The target is a bacterial phasin domain-containing protein.

Target sequence: MNIEQHMAAATRIERSLQKCTVQDWEMKIEGAMLAGTHWLNATLHRMGVTQPAADVFHSYLLTVNEYRRLCVAADETVRALSEIEDLRPPFVRGNWQGAQAAADRALALLSAIRVKVTQAG

Starting nanobody sequence: QVQLVESGGGSVQAGGSLRLSCAASGYTDRIAWMAWFRQAPGKGDERVAVIFIGTGWTNYADSVKGRFTISQDNAKNTVYLQMNSLKPEDTALYYCASFVRRFGGGDELNWGQGTQVTVSS

All structures and binding effects described here are predicted by computation, and none has been measured.

## Candidate 1: F99I

In this model, F99I appears to leave the binder much worse at binding the target. In the parent sequence, F99 in CDR3 rests against the target's P89. With isoleucine, the complex cannot be modelled reliably, so there are no new contacts to compare. A flat aromatic ring may suit the face of a proline better than a short, branched side chain does. F99 stays.

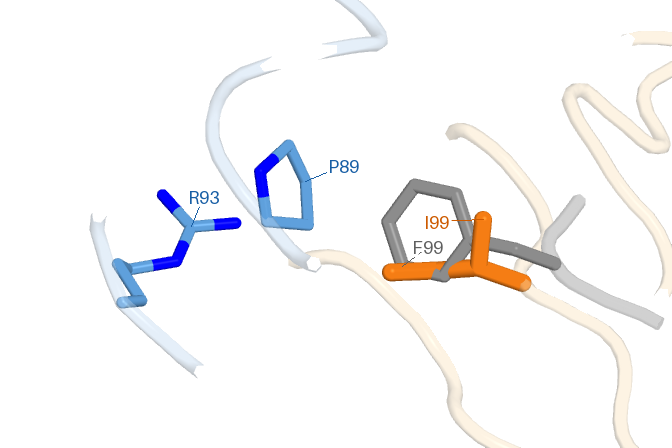
F99I beside target residues P89 and R93, with the old side chain in gray, the new one in orange and the target's residues in blue. These views use one predicted model apiece and draw its polar contacts as dashes; a bond that most other predictions lack is treated as absent in the text.

## Candidate 2: R101N

Predicted binding with R101N worsens. In CDR3, R101 lies against target Y60, hydrogen-bonds to the backbone of E85 and forms a salt bridge with D86, though it also sits near the target's positively charged R93. Asparagine keeps only the Y60 contact.

The binder's neighboring R102 takes up contacts with target Y60, D86 and the backbone of S82, while binder R30 loses its salt bridge to D86. This rearrangement may compensate in part, but the replacement is not kept.

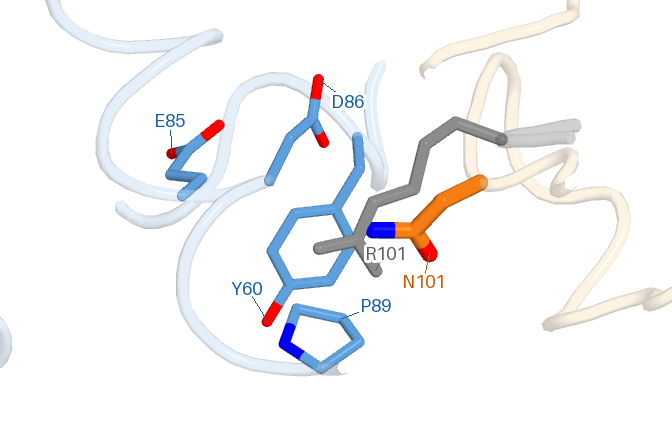
R101N with target residues Y60, E85, D86 and P89.

## Candidate 3: T55S

The predicted effect of T55S is that binding gets stronger. In CDR2, T55 touches target E83 and hydrogen-bonds to it. Serine keeps that bond and adds another to target R105, while the binder's F52 now reaches E83. Removing threonine's methyl group plausibly lets the hydroxyl settle where it can serve both charged partners. T55S joins the parent sequence.

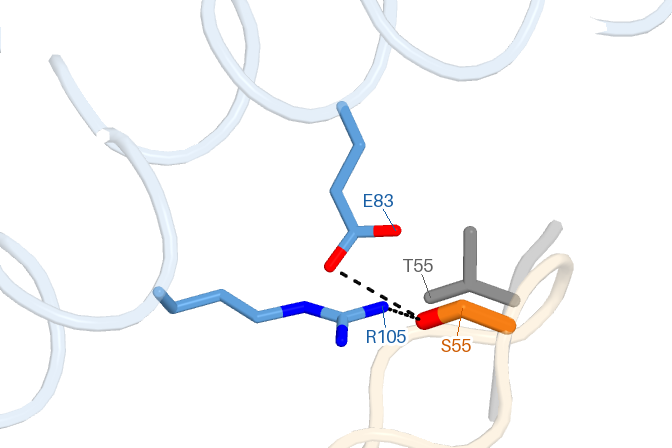
T55S with target residues E83 and R105.

## Candidate 4: R101K

For engagement of the target, the computed outcome of R101K is a large loss. Lysine retains arginine's contact with target Y60 and its salt bridge to D86. It gives up the hydrogen bond to the E85 backbone, but gains a salt bridge to E85, packing against D86, and hydrogen bonds to target S59 and S82.

These contacts look favorable and do not explain the loss. Positive charge alone seems insufficient, and the shape of arginine's flat guanidinium group may matter. R101 remains.

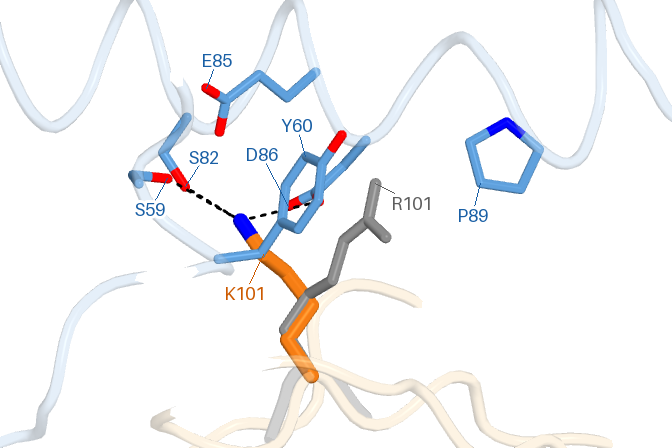
R101K with target residues S59, Y60, S82, E85, D86 and P89.

## Candidate 5: F99L

F99L appears to leave the modelled binder worse at binding the target. Leucine still meets target P89, but three CDR2 contacts disappear: binder F52 with target E83, binder S55 with target R105, and binder N59 with target F91. The phenylalanine ring may help seat the whole binder in a way that an aliphatic side chain cannot. The parent sequence is unchanged.

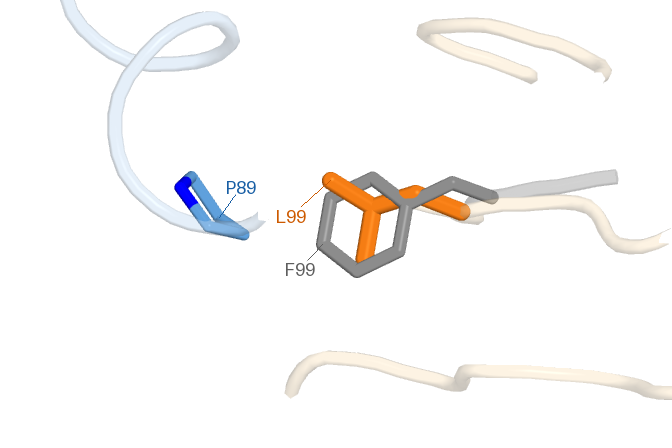
F99L beside target residue P89.

## Candidate 6: G104L

Binding with G104L is predicted to weaken. In CDR3, G104 makes a backbone-to-backbone hydrogen bond with target L62. Leucine loses that bond and only grazes target Y60, L61 and L62. Glycine's small size and flexibility probably help the loop lie close along this stretch of the target. The replacement is dropped.

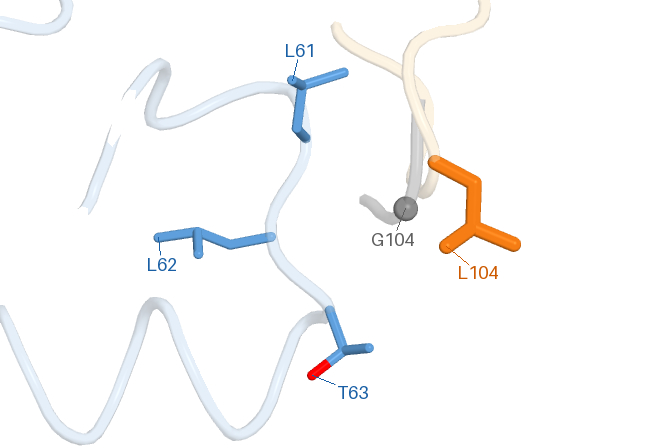
G104L with target residues L61, L62 and T63.

## Candidate 7: S55H and G105T

The predicted effect of S55H and G105T together is much weaker binding. Histidine at position 55 touches target E83 and keeps a hydrogen bond to it, but lacks serine's bond to target R105. In CDR3, G105 pairs its backbone with that of target Y60, whereas threonine makes no lasting contact. Binder F52 also leaves E83, and binder F103 gains contact with target L62.

Both replacements add bulk where a small residue makes a hydrogen bond, so either or both could be responsible. Neither is carried forward.

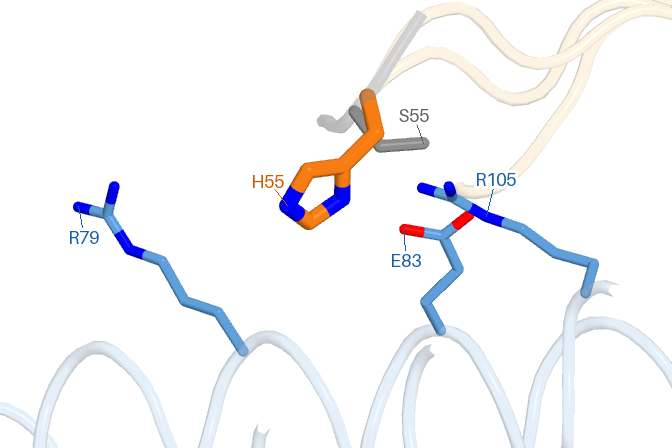
S55H with target residues R79, E83 and R105.

## Candidate 8: F103L

The predicted outcome of F103L is a loss of engagement with the target. F103 in CDR3 spreads across target T63, V64 and Y67, while leucine reaches only V64 and Y67. A new backbone hydrogen bond between binder G104 and target Y60 does not appear to make up the difference. The broad ring probably covers this patch more fully, and it stays in the parent sequence.

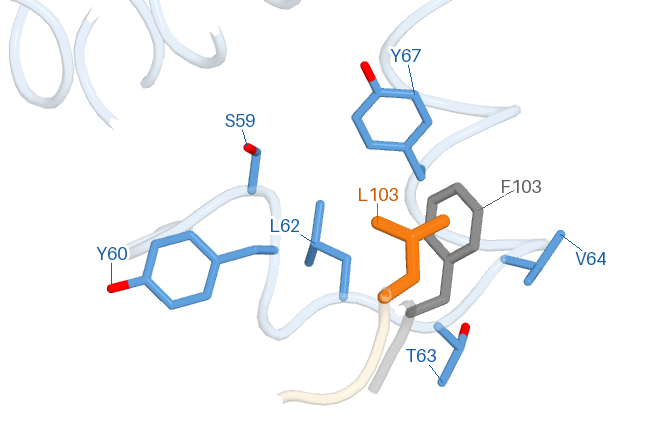
F103L with target residues S59, Y60, L62, T63, V64 and Y67.

## Candidate 9: F103I

In this model, F103I seems to make the binder less able to bind the target. Isoleucine keeps phenylalanine's contacts with target T63 and V64 but misses Y67, and binder R101 loses its hydrogen bond to the backbone of target E85. Leucine and isoleucine each give up a different part of the patch, which suggests that neither is large enough to span it. F103 is retained.

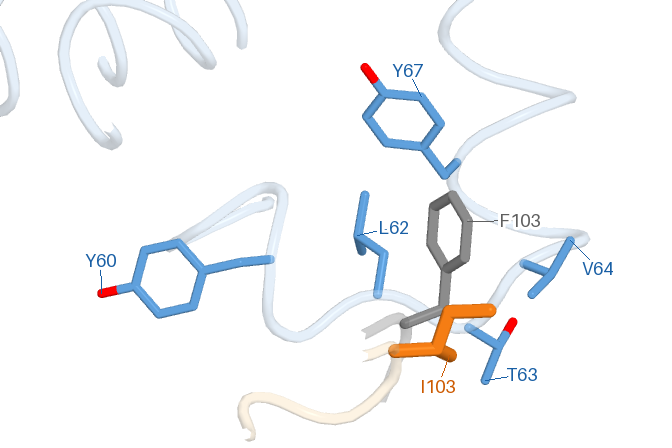
F103I with target residues Y60, L62, T63, V64 and Y67.

## Candidate 10: R101A

Computed binding with R101A worsens sharply. Alanine only brushes target Y60 and D86, and can supply neither arginine's salt bridge to D86 nor its hydrogen bond to the E85 backbone. The binder's framework residue R47 gains a bond to the backbone of target G94, but the loss of reach and charge at position 101 likely outweighs it. The parent sequence keeps its arginine.

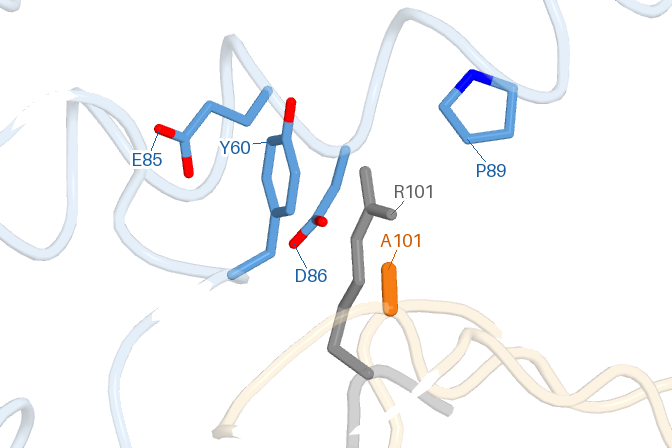
R101A with target residues Y60, E85, D86 and P89.

## Candidate 11: R102Y

The expected effect of R102Y is stronger binding. At this CDR3 position, arginine and tyrosine both make only glancing contact with target Y60, so the contacts do not account for the gain. Tyrosine might favor the bound shape of the loop, or removing a positive charge next to binder R101 might help. R102Y joins T55S in the parent sequence.

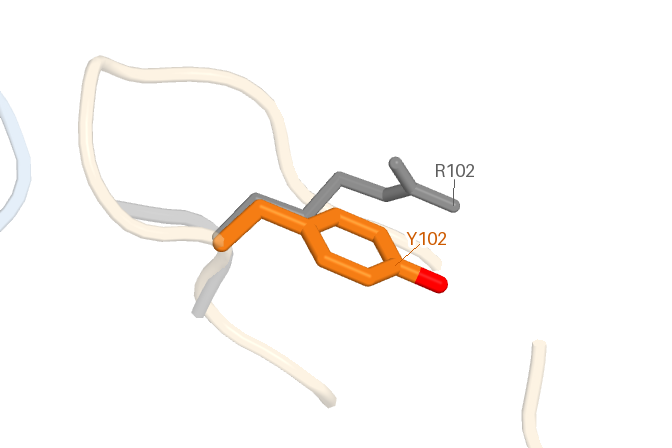
R102Y, with no target residue near enough to be drawn.

## Candidate 12: F99Y

For engagement of the target, the modelled outcome of F99Y is a loss. Tyrosine rests on target P89 as phenylalanine does, and binder G104 gains a backbone hydrogen bond with target Y60. The contacts offer no clear cause, although the added hydroxyl may be awkward to accommodate among its present neighbors. This candidate is set aside.

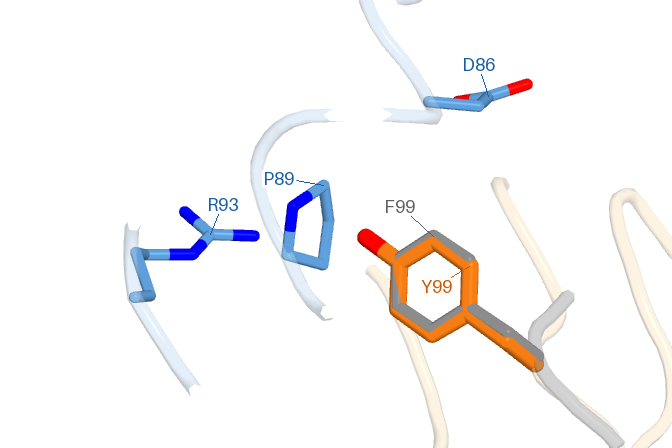
F99Y with target residues D86, P89 and R93.

## Candidate 13: W57M

In this model, W57M appears to leave the binder far worse at binding the target. W57 in CDR2 lies across target L87, F91, A101, A102 and R105. With methionine, no dependable bound arrangement emerges. A thin, flexible side chain probably cannot stand in for the broad indole ring on this mostly hydrophobic surface. W57 stays.

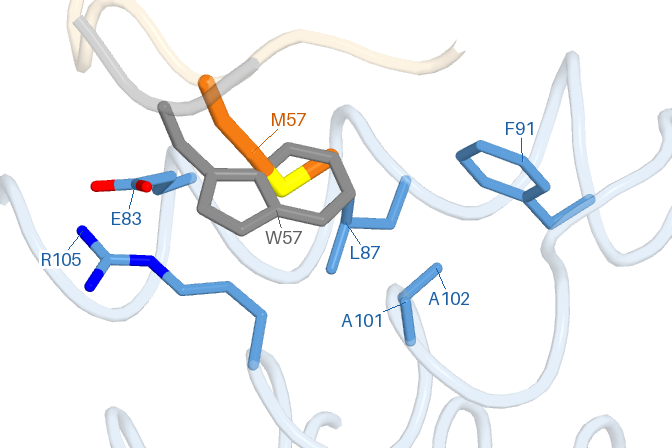
W57M with target residues E83, L87, F91, A101, A102 and R105.

## Candidate 14: W33F and F99Y

Predicted binding with W33F and F99Y together improves. In CDR1, phenylalanine at position 33 meets target P90 and W96 just as tryptophan does, and tyrosine at position 99 preserves the contact with target P89. The unchanged partners leave the gain unexplained.

F99Y alone is unfavorable in this same parent sequence, so W33F appears to help when Y99 is present, but its effect alone is unknown. The two binder residues touch adjacent prolines, and a smaller ring at 33 may make room for the hydroxyl at 99. Both replacements enter the parent sequence.

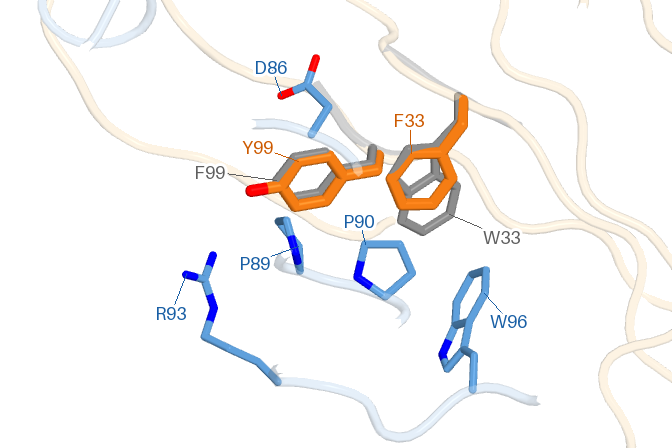
W33F and F99Y with target residues D86, P89, P90, R93 and W96.

## Candidate 15: G104I

The expected effect of G104I is that binding gets weaker. Isoleucine keeps glycine's backbone hydrogen bond with target L62, adds one with Y60 and touches T63. Binder F103 also gains contact with L62. These additions do not explain the decline, but since leucine is unfavorable here too, a bulky side chain may strain the loop. G104 remains.

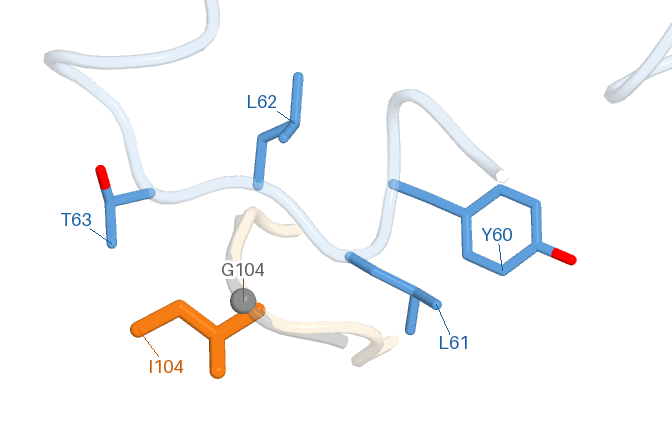
G104I with target residues Y60, L61, L62 and T63.

## Candidate 16: N59Y and F103Y

The predicted outcome of N59Y with F103Y is a large loss of engagement. In CDR2, N59 only skims target Q97, G98 and A101, whereas tyrosine presses against all three. Meanwhile, binder R47 trades its hydrogen bond to the backbone of target Q97 for one to that of G94. Tyrosine at position 103 keeps phenylalanine's contacts with target T63, V64 and Y67.

The bulk at 59 may disturb the fit around the target loop, or the hydroxyl at 103 may be poorly tolerated. The two effects cannot be separated, and neither replacement is kept.

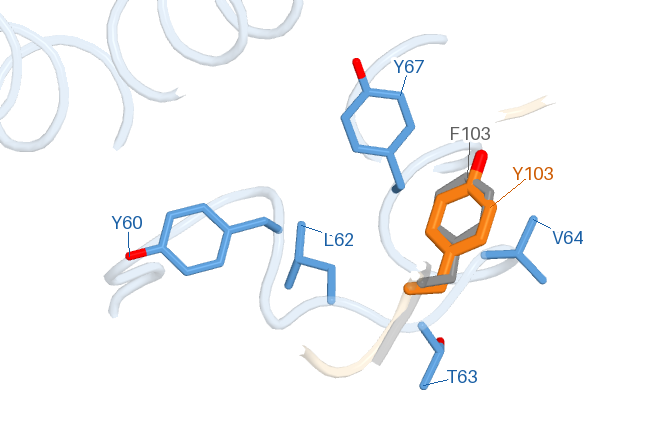
F103Y with target residues Y60, L62, T63, V64 and Y67.

## The resulting design

The best design is candidate 14, which carries W33F, T55S, F99Y and R102Y. It is predicted to bind far better than the starting nanobody, and its interface is modelled with confidence.

Final sequence: QVQLVESGGGSVQAGGSLRLSCAASGYTDRIAFMAWFRQAPGKGDERVAVIFIGSGWTNYADSVKGRFTISQDNAKNTVYLQMNSLKPEDTALYYCASYVRYFGGGDELNWGQGTQVTVSS

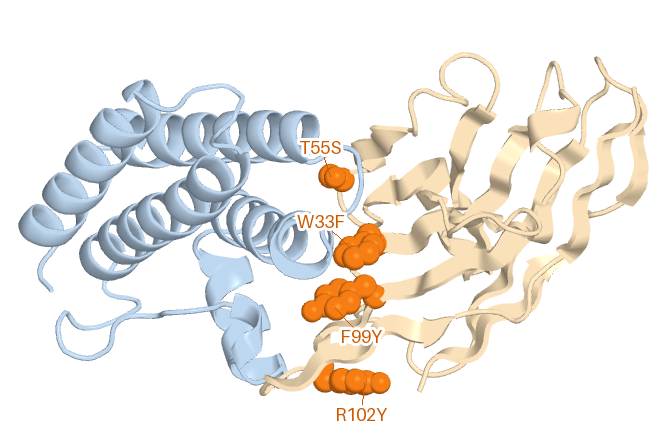
The whole final complex, with the target in pale blue, the binder in pale orange and the side chains that differ from the start as orange spheres.

## What the predictions favor

The predictions favor aromatic rings over the target's hydrophobic patches. Binder F52 and W57 cover the area around target L87 and F91, and binder F103 spans target T63, V64 and Y67. Binder positions 33 and 99 sit over target P90 and P89 and are best chosen together, with F33 and Y99 the preferred pair among those tried. Binder F33, A35, F37, R47 and V50 surround target W96, though only position 33 of these is varied here.

On the polar side, the predictions favor arginine at binder position 101, facing target E85 and D86, and serine at 55, linking target E83 and R105. Glycines at 104 and 105 pair the binder's backbone with target L62 and Y60. Tyrosine is preferred to arginine at 102, despite having little contact.

The changes to avoid are aliphatic side chains in place of the rings at binder positions 57, 99 and 103, bulk at 104, and the loss of arginine at 101, even to lysine. S55H with G105T and N59Y with F103Y are disfavored as pairs. On this target, extra contacts alone are a poor guide to stronger predicted binding.